Nanobody design against Agrococcus dipeptidase E

The target was dipeptidase E from Agrococcus, possibly a single domain of the protein. Its binding site was built mostly from loops rich in aspartate, beside a helical stretch with exposed aromatic side chains.

Target sequence: MRFLLTSSGVTNASIRSALERLLPRPIAECSALVIPTAGHWFDASIASNLLTDARGGQMTTLGWRSIGVLELTALPTIPEDAWLPRLRETDVLLVGGGDPTYLAGWMRRSGFVDALPTLGDDLVYVGLSAGSQAVGASLGLSYNDRDLDPTGPEAPLGLVDLAPYPHLEDPDMDDTRIDAIRAWARDVPCDAYAIDDATAIVVDGDAVEVVSEGRWERIPA

Starting nanobody: QVQLVESGGGLVQAGGSLRLSCAASGSDFSKFVPGWYRQAPGKQRELVATINSGGETYYADSVKGRFTISRDNAKNTVYLQMNSLKPEDTAVYYCRHTYAYDFREEHYWGQGTQVTVSS

Modelled complex:
């Protein structure tokens, strides 16, 4: 699995070029599955905004050959052969924002994590906000005012050996100031990456590359 | 424009119970994620419990099994039932509502209600 970990999706030409380099074919020839689950902690409209790309230029309206939905909260209620073959055949996962602990918990409860060893190395994971955080190595000891158990069922999946922190210096979100992120990173046992909405992190095996038309900071462990 | 009014605080003996209420006005309560915070003297405000519109909950470890959050959308009200109270539960309890419509979060706070647990 290769990763494109974004703050706010594919917001510029540099991030789009990085996505295209990760894909086996042009976007118009690739199939995608959307995971909208993170938004359900808050409200159902977040899922529909993701699917319609209501904020513009994020990830679902890039001209994919096909888009399906993989709703993690539904998977335990349907036969595995109704969804697992589609997950194995897709070129891309598009994983939306919301609450990262809710998302990570459902990735485990749904059987998605159990399926990961059966997925091909060529599958591209595109994260947006919480979707980028849920596959990281840590959310720290406290996130969104919650005390976190790093070994618990809602801990991030650790599929990449870094901790993304999205929305760097967003004027509407006080916890995104660089000083606040550095304070949070003190309890993060890996490299933390504070990234703004014009930045993405590419992870391909051991290779880590930051692609940016904006601001970002690597905060070493 | 969003107004939150807490009630139900007071003085109670250790082992006792209290029920806090937070009534909301001025917006669509069904789109809010309500929560209870508390702040003891000289300490930072901490999250106690939260509940989403689907009934999924979070509790701080210090209150699990003793406190229950619930919501009544018809009354635009969130509740915190506090059982088996301990002196360390003494704090000002604040209601907070989070509104998220895209991934933006706006937070609205009540004035707080005092809970004092005597030994």
């Amino acid at each position: 699995m290769r990763f494109l970990l974004t703050s706010s999706g594919v917001t510029n030409a540099s991030i789009r070029s990085a996505l295209e380099r990760l894909l086996p074919r042009p976007i118009a020839e690739c199939s995608a599955l959307v995971i909208p689950t993170a938004g359900h902690w808050f409200d159902a409209s977040i899922a529909s905004n993701l699917l319609t790309d209501a904020r513009g230029g994020q990830m679902t309206t890039l001209g994919w050959r096909s888009i399906g939905v993989l709703e993690l909260t539904a998977l335990p209620t349907i036969p595995e052969d109704a969804w697992l073959p589609r997950l194995r055949e897709t070129d891309v996962l598009l994983v939306g924002g919301g609450d990262p602990t809710y998302l990570a918990g459902w990735m485990r409860r749904s059987g998605f994590v159990d399926a990961l060893p059966t997925l091909g190395d060529d599958l591209v994971y595109v994260g947006l906000s919480a979707g980028s955080q849920a596959v990281g190595a840590s959310l720290g000891l406290s996130y969104n005012d919650r005390d976190l158990d790093p070994t618990g069922p809602e801990a991030p999946l650790g599929l990449v050996d870094l901790a993304p922190y999205p929305h760097l210096e967003d004027p509407d979100m006080d916890d995104t100031r660089i000083d606040a992120i550095r304070a949070w990173a003190r309890d993060v046992p890996c490299d933390a990456y504070a990234i703004d909405d014009a930045t993405a992190i590419v992870v391909d095996g051991d290779a880590v590359e930051v692609v940016s038309e904006g601001r970002w900071e690597r905060i070493p462990a | 424009q969003v107004q939150l009014v807490e009630s139900g605080g007071g003085l109670v003996q250790a082992g006792g119970s209290l029920r806090l209420s937070c009534a909301a006005s001025g917006s669509d309560f069904s789109k809010f994620v309500p929560g209870w915070y508390r702040q003891a003297p000289g300490k930072q405000r901490e999250l106690v419990a939260t509940i989403n519109s689907g009934g999924e909950t979070y509790y701080a470890d210090s209150v699990k099994g003793r406190f229950t959050i619930s919501r009544d959308n018809a009354k635009n009200t969130v509740y915190l039932q506090m059982n088996s109270l301990k002196p360390e539960d003494t704090a000002v309890y604040y209601c907070r509502h989070t509104y998220a419509y895209d991934f933006r979060e706006e937070h609205y706070w009540g004035q707080g209600t005092q809970v004092t647990v005597s030994s």

Residues are numbered sequentially along each chain, without an antibody numbering scheme. All structures and binding effects were computed rather than measured, and may be mistaken.

In the starting model, binder V33, T50, N52, A100 and E105 gathered around target W41 and F42. Binder K31, E56, R96 and D102 formed salt bridges with target D43, R109, D145 and R55, respectively. Each candidate was compared with its parent sequence, the best design up to that point.

With E56->D, Y58->D, Y101->S and F103->L in place, the first candidate was predicted to bind far worse. It could not be placed reliably on the target. In the parent, E56 had contacted target Y102 and R109, while Y58 lay against target R146 and hydrogen-bonded to the D147 backbone. Shortening these CDR2 residues may have mattered more than changing the lightly engaged Y101 and F103.

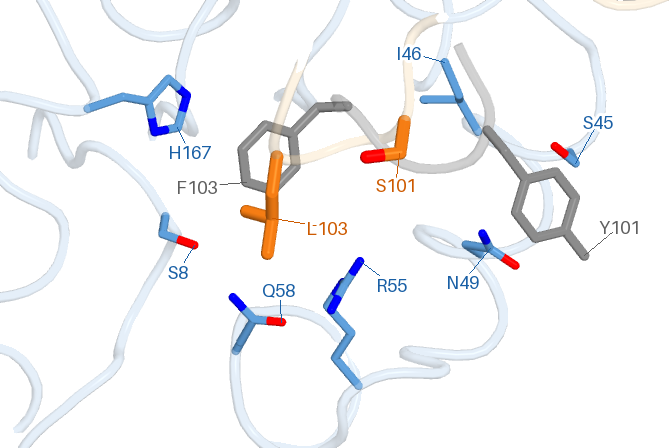
F103->L and Y101->S near target I46, N49, Q58 and H167, with old side chains gray, new ones orange and target residues blue. In every panel, a dashed line is a polar contact in that particular model; a bond that most other predictions lack is treated as absent in the text.

For E56->L alone, computed binding was far lower, again without a dependable pose. Leucine could not replace the glutamate's salt bridge to target R109, which suggested that the starting interface relied on that charge pair.

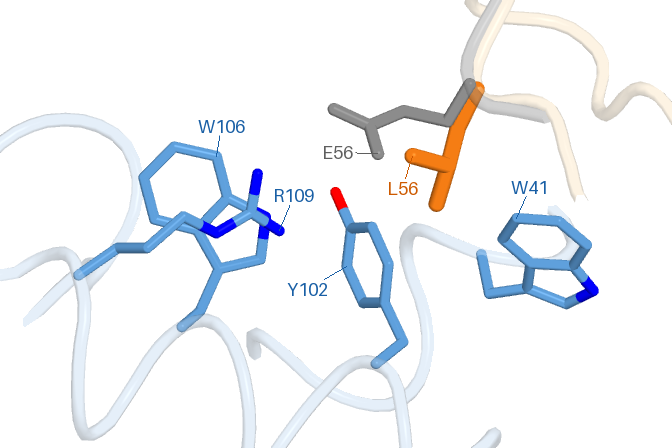
E56->L laid onto the parent's pose, near target W41, Y102, W106 and R109.

The prediction for E56->G, R96->K and D102->E was far worse binding. No convincing complex emerged. All three positions had held salt bridges, to target R109, D145 and R55, and although two substitutions preserved charge, their effects could not be separated from the loss of binder E56.

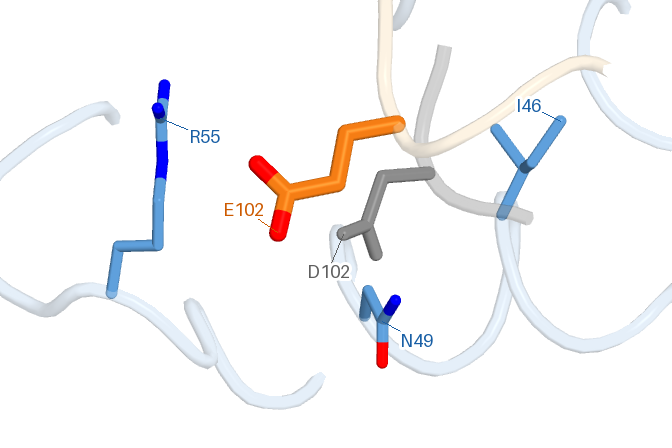
D102->E beside target I46, N49 and R55.

Modelled engagement by the S53->R, Y58->R and F103->Y candidate intensified greatly. Binder S53 had only grazed target F42, whereas R53 paired with target D43. Binder R58 reached target W41, D99 and T101 through packing, a salt bridge and a hydrogen bond, despite lying near the like-charged target R146. Binder F103 had made little contact, but Y103 settled among target I46, L50, G97, L128 and S129.

Both the arginines facing acidic residues and the better-seated ring plausibly helped, though no substitution was isolated. This candidate became the parent sequence.

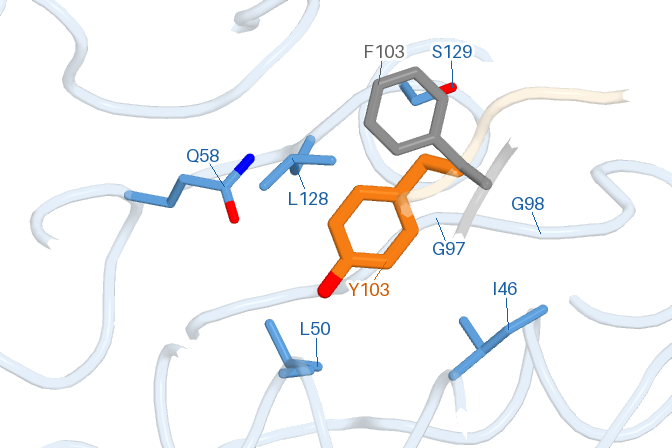
F103->Y among target I46, L50, G97, L128 and S129.

The D102->F candidate's predicted grip was looser than the parent's. Phenylalanine rested against target N49, A54 and R55, but this packing apparently did not repay the loss of the aspartate's salt bridge to that arginine.

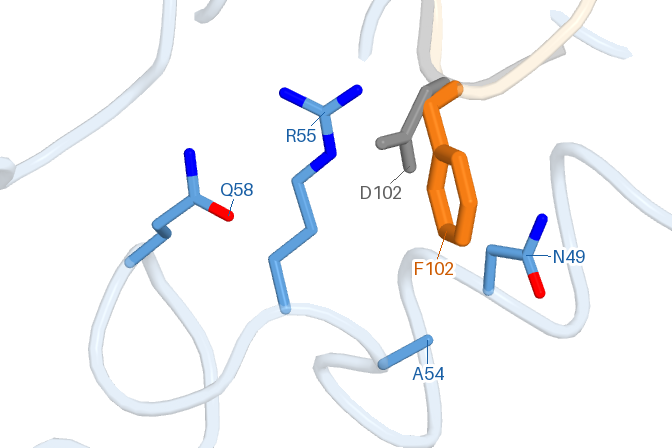
D102->F beside target N49, A54, R55 and Q58.

With R53->W, R96->H and R104->K in place, the nanobody was expected to bind about the same. Tryptophan traded the salt bridge to target D43 for packing on target F42 and A44 and a hydrogen bond to the H40 backbone. Binder position 96 lost its faint contacts, while K104 kept the bridge to target D170 and added one to D197. Gains and losses may have cancelled, and the parent was retained.

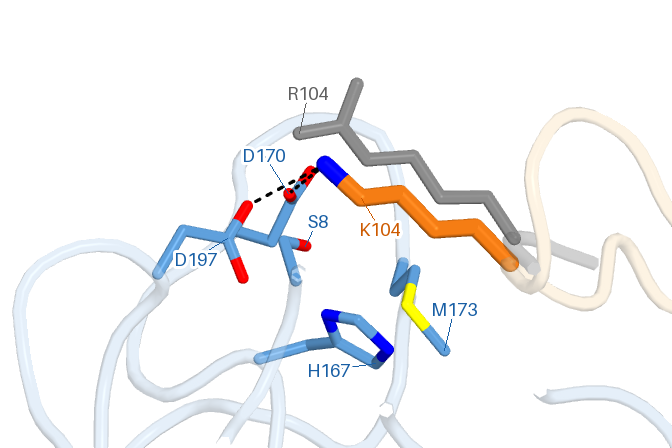
R104->K near target H167, D170, M173 and D197.

For V33->M, R58->Y, R104->N and E105->W, predicted binding was far lower, and the pose was uncertain. The candidate lacked the arginines that had paired with target D99 and D170. It also put bulkier residues where binder V33 and E105 had met the target's W41 and F42 patch, so lost charge and crowding were both possible causes.

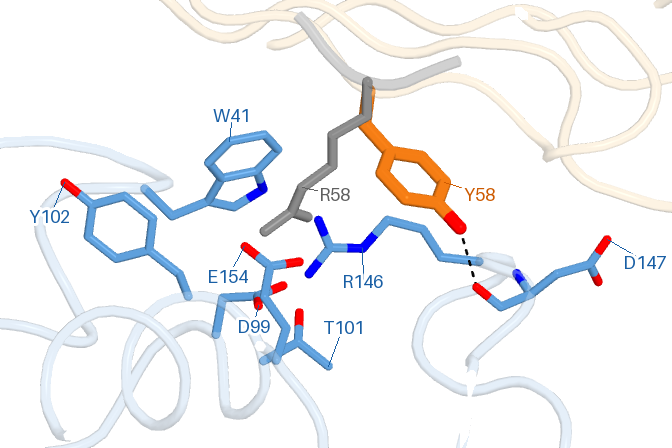
R58->Y near target W41, D99, T101 and R146.

The computed verdict on P34->M, G55->R and R104->K was far worse binding. Binder K104 again bridged target D170 and D197, and positions 34 and 55 had no lasting target contact before or after. Binder T50 lost its packing on target W41, but the contacts otherwise explained little. Replacing a proline and a glycine may have altered the shapes of CDR1 and CDR2.

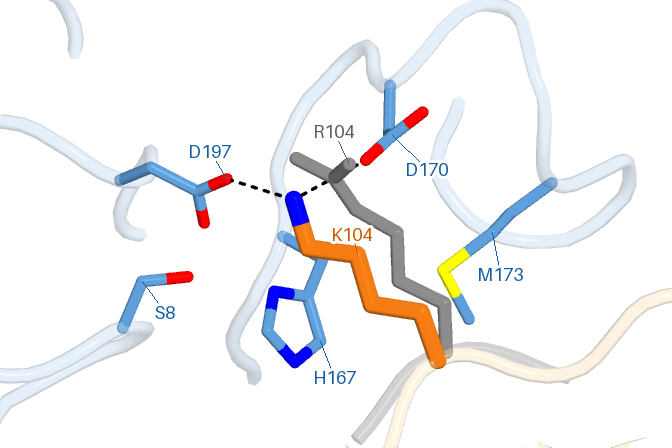
R104->K with target S8, H167, D170, M173 and D197.

Predicted engagement by the N52->H candidate waned sharply, leaving no trustworthy pose. The asparagine had packed against target W41 and hydrogen-bonded to its backbone, a close fit that the larger histidine ring probably could not reproduce.

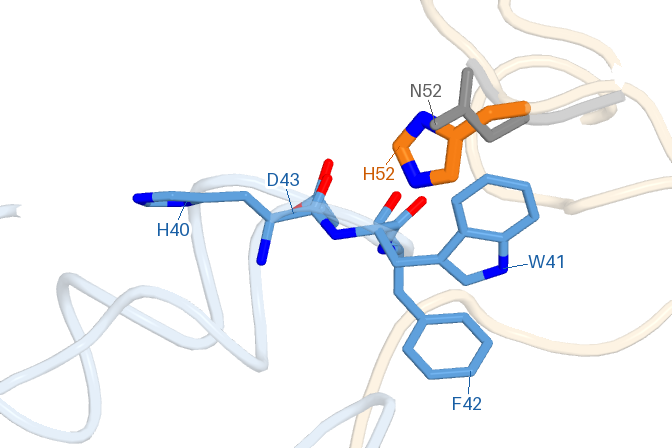
N52->H laid onto the parent's pose, beside target H40, W41, F42 and D43.

With R104->K alone, the modelled grip was tighter than before. Arginine had bridged target D170 and packed on M173. Lysine kept both contacts and added target D197 and H167, despite approaching the positive target R55. Next to it, binder Y103 gained a hydrogen bond to target S8 and lost its backbone bond to target H167.

Lysine seemed to fit this pair of aspartates better, implying that its companion substitutions had offset the benefit in earlier candidates. R104->K was carried into the parent sequence.

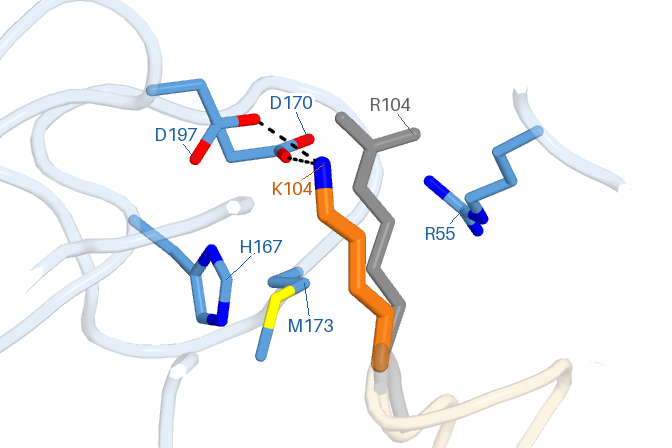
R104->K among target R55, H167, D170, M173 and D197.

With R53->I, Y103->H, K104->R and E105->Q in place, the nanobody was predicted to bind worse. Isoleucine gave up the salt bridge to target D43, glutamine lost a hydrogen bond to target N144, and histidine packed less extensively than tyrosine. Arginine reached both target D170 and D197 here, so those bridges alone did not secure a favorable result.

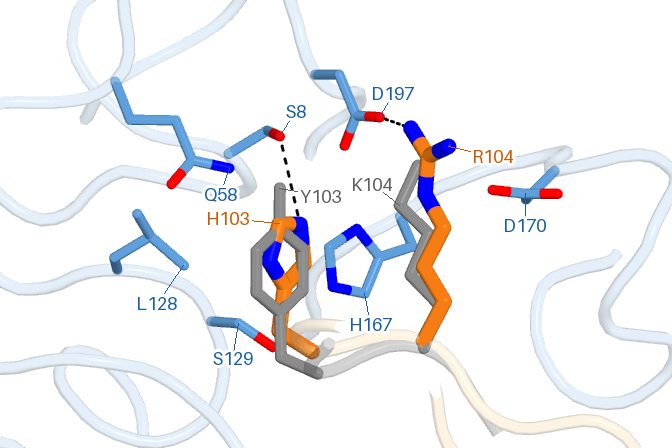
Y103->H and K104->R near target S8, L128, H167, D170 and D197.

For V33->L, T50->A, R58->N and Y101->P, expected binding was far lower. Binder positions 33, 50 and 58 all lost their hold on target W41, and the bridge to target D99 disappeared. Proline only brushed target I46, where tyrosine had leaned on target R55. Even the unchanged binder N52 and R53 lost their bonds to target W41 and D43, suggesting that this side of the interface had lifted away.

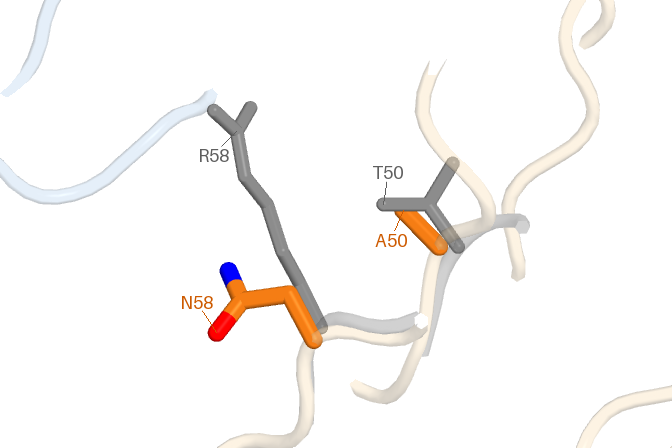
R58->N and T50->A, with the parent laid onto the new pose and no target residue close enough to draw.

The prediction for E56->F was worse binding. In this parent the glutamate packed on target W41, and phenylalanine did likewise. Elsewhere, binder Y101 left target R55 while K104 gained packing on target D170. These contacts offered no clear explanation, though a hydrophobic replacement at binder position 56 had again fared poorly.

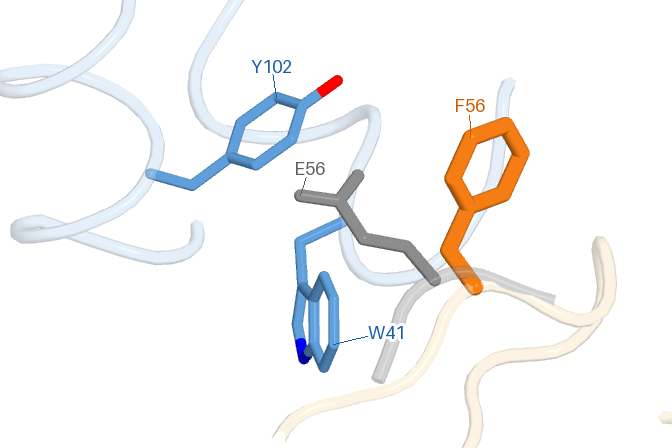
E56->F beside target W41 and Y102.

Computed engagement by the N52->M, R58->L, Y103->H and K104->E candidate waned steeply, and no binding mode could be assigned with confidence. Glutamate would have faced target D170 and D197 with a repelling charge. Methionine and leucine also removed the groups that had bonded to the target's W41 backbone and D99, so several causes were plausible.

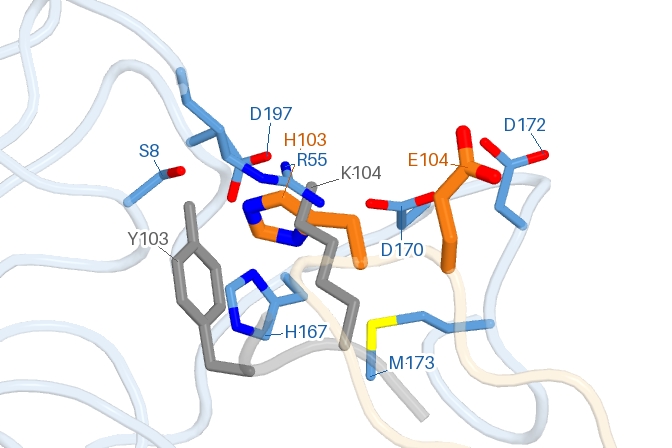
Y103->H and K104->E laid onto the parent's pose, near target S8, H167, D170 and D197.

The G54->N, Y99->E, E105->H and E106->K candidate had a tighter predicted grip than the parent. Binder E105 had contacted target F42 and N144, whereas H105 rested on target M173. Binder N54 and K106 only skimmed target H40 and D172, respectively, and E99 made no persistent contact. In the framework, Q44 gained a hydrogen bond to target D187, and L47 exchanged a backbone bond with target D145 for packing.

Removing the glutamates near the target's acidic loop around D172 may have eased repulsion, but no single substitution could be credited. All four entered the parent sequence.

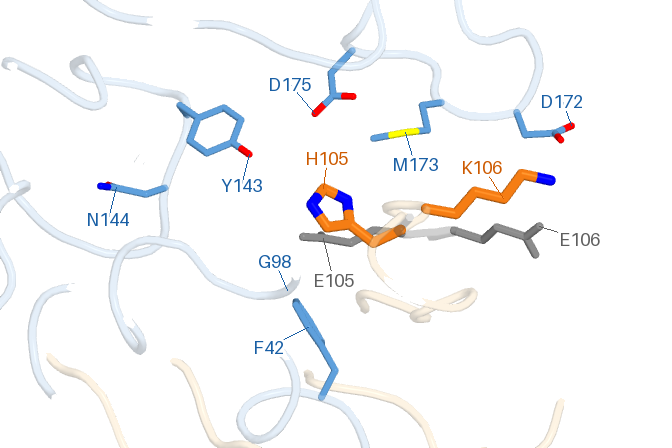
E105->H and E106->K near target F42, N144, D172, M173 and D175.

With N52->M, R53->K and Y103->Q in place, the nanobody was expected to bind far worse. Lysine preserved the bridge to target D43, but methionine lost the hydrogen bond to the target's W41 backbone. Glutamine bonded to the backbones of target I46 and G97 while giving up tyrosine's contacts with target S8, S129 and H167. Binder positions 52 and 103 were therefore the likelier sources of the decline.

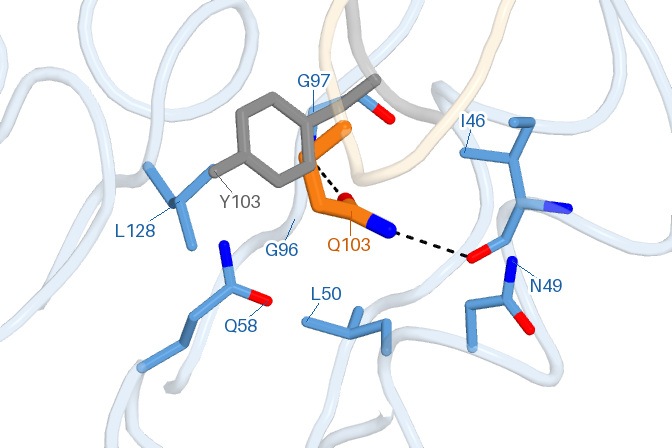
Y103->Q among target I46, L50, G97 and L128.

For R53->I, E99->Y, Y103->F and K104->R, modelled binding was lower. Isoleucine again lost the bridge to target D43. Phenylalanine remained against target G97 and L128 but lacked the hydroxyl that had bonded to target S8. Binder R104 bonded to that serine instead and kept both aspartate bridges, while position 99 still had no steady contact. The lost charge at binder position 53 was one plausible cause among several.

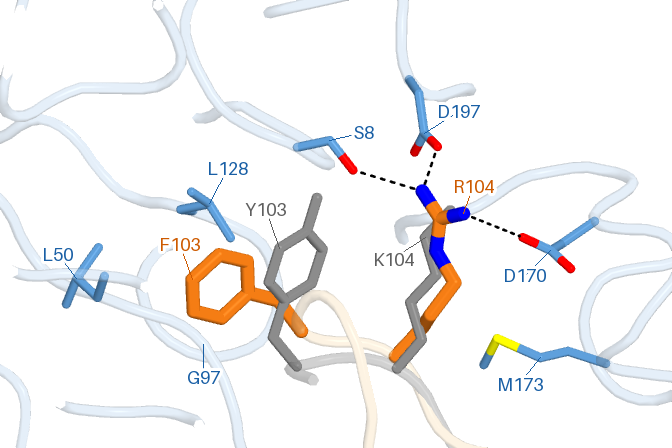
Y103->F and K104->R near target S8, G97, L128, D170 and D197.

The best design overall carried S53->R, G54->N, Y58->R, Y99->E, F103->Y, R104->K, E105->H and E106->K. It was predicted to bind far better than the starting nanobody, with a confidently modelled interface.

Final sequence: QVQLVESGGGLVQAGGSLRLSCAASGSDFSKFVPGWYRQAPGKQRELVATINRNGETRYADSVKGRFTISRDNAKNTVYLQMNSLKPEDTAVYYCRHTEAYDYKHKHYWGQGTQVTVSS

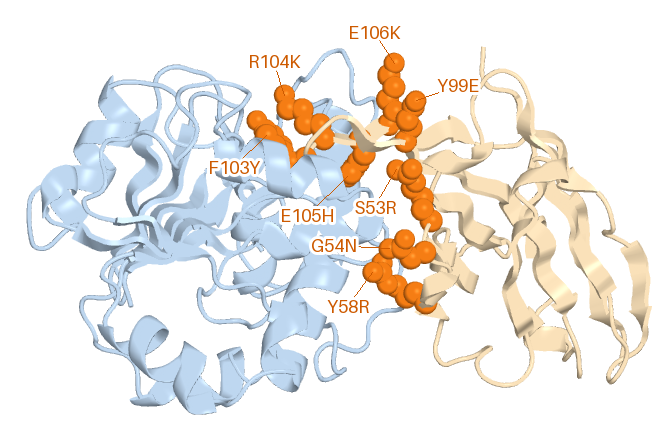
The whole final complex, with the target pale blue, the binder pale orange and side chains that differ from the start as orange spheres.

The predictions favored a binder that met the target's aspartates with well-placed positive charges: arginine at 53 for target D43, arginine at 58 for target D99 and D145, arginine at 96 for target D145, and lysine at 104 for target D170 and D197. Of these, only the lysine's benefit was shown in isolation. They also favored tyrosine at binder position 103, with its ring against target G97, L128 and H167 and a hydrogen bond to target S8, and aspartate at 102 opposite target R55. Around target W41 and F42, they favored keeping the compact binder residues V33, T50 and especially N52.

The clearest substitutions to avoid in the binder were leucine or phenylalanine at 56, histidine at 52 and phenylalanine at 102, each of which lowered predicted binding alone. Combined substitutions gave less certain warnings against replacing P34 or G55, removing the charge at 58, losing the ring at 103 and placing an acid at 104.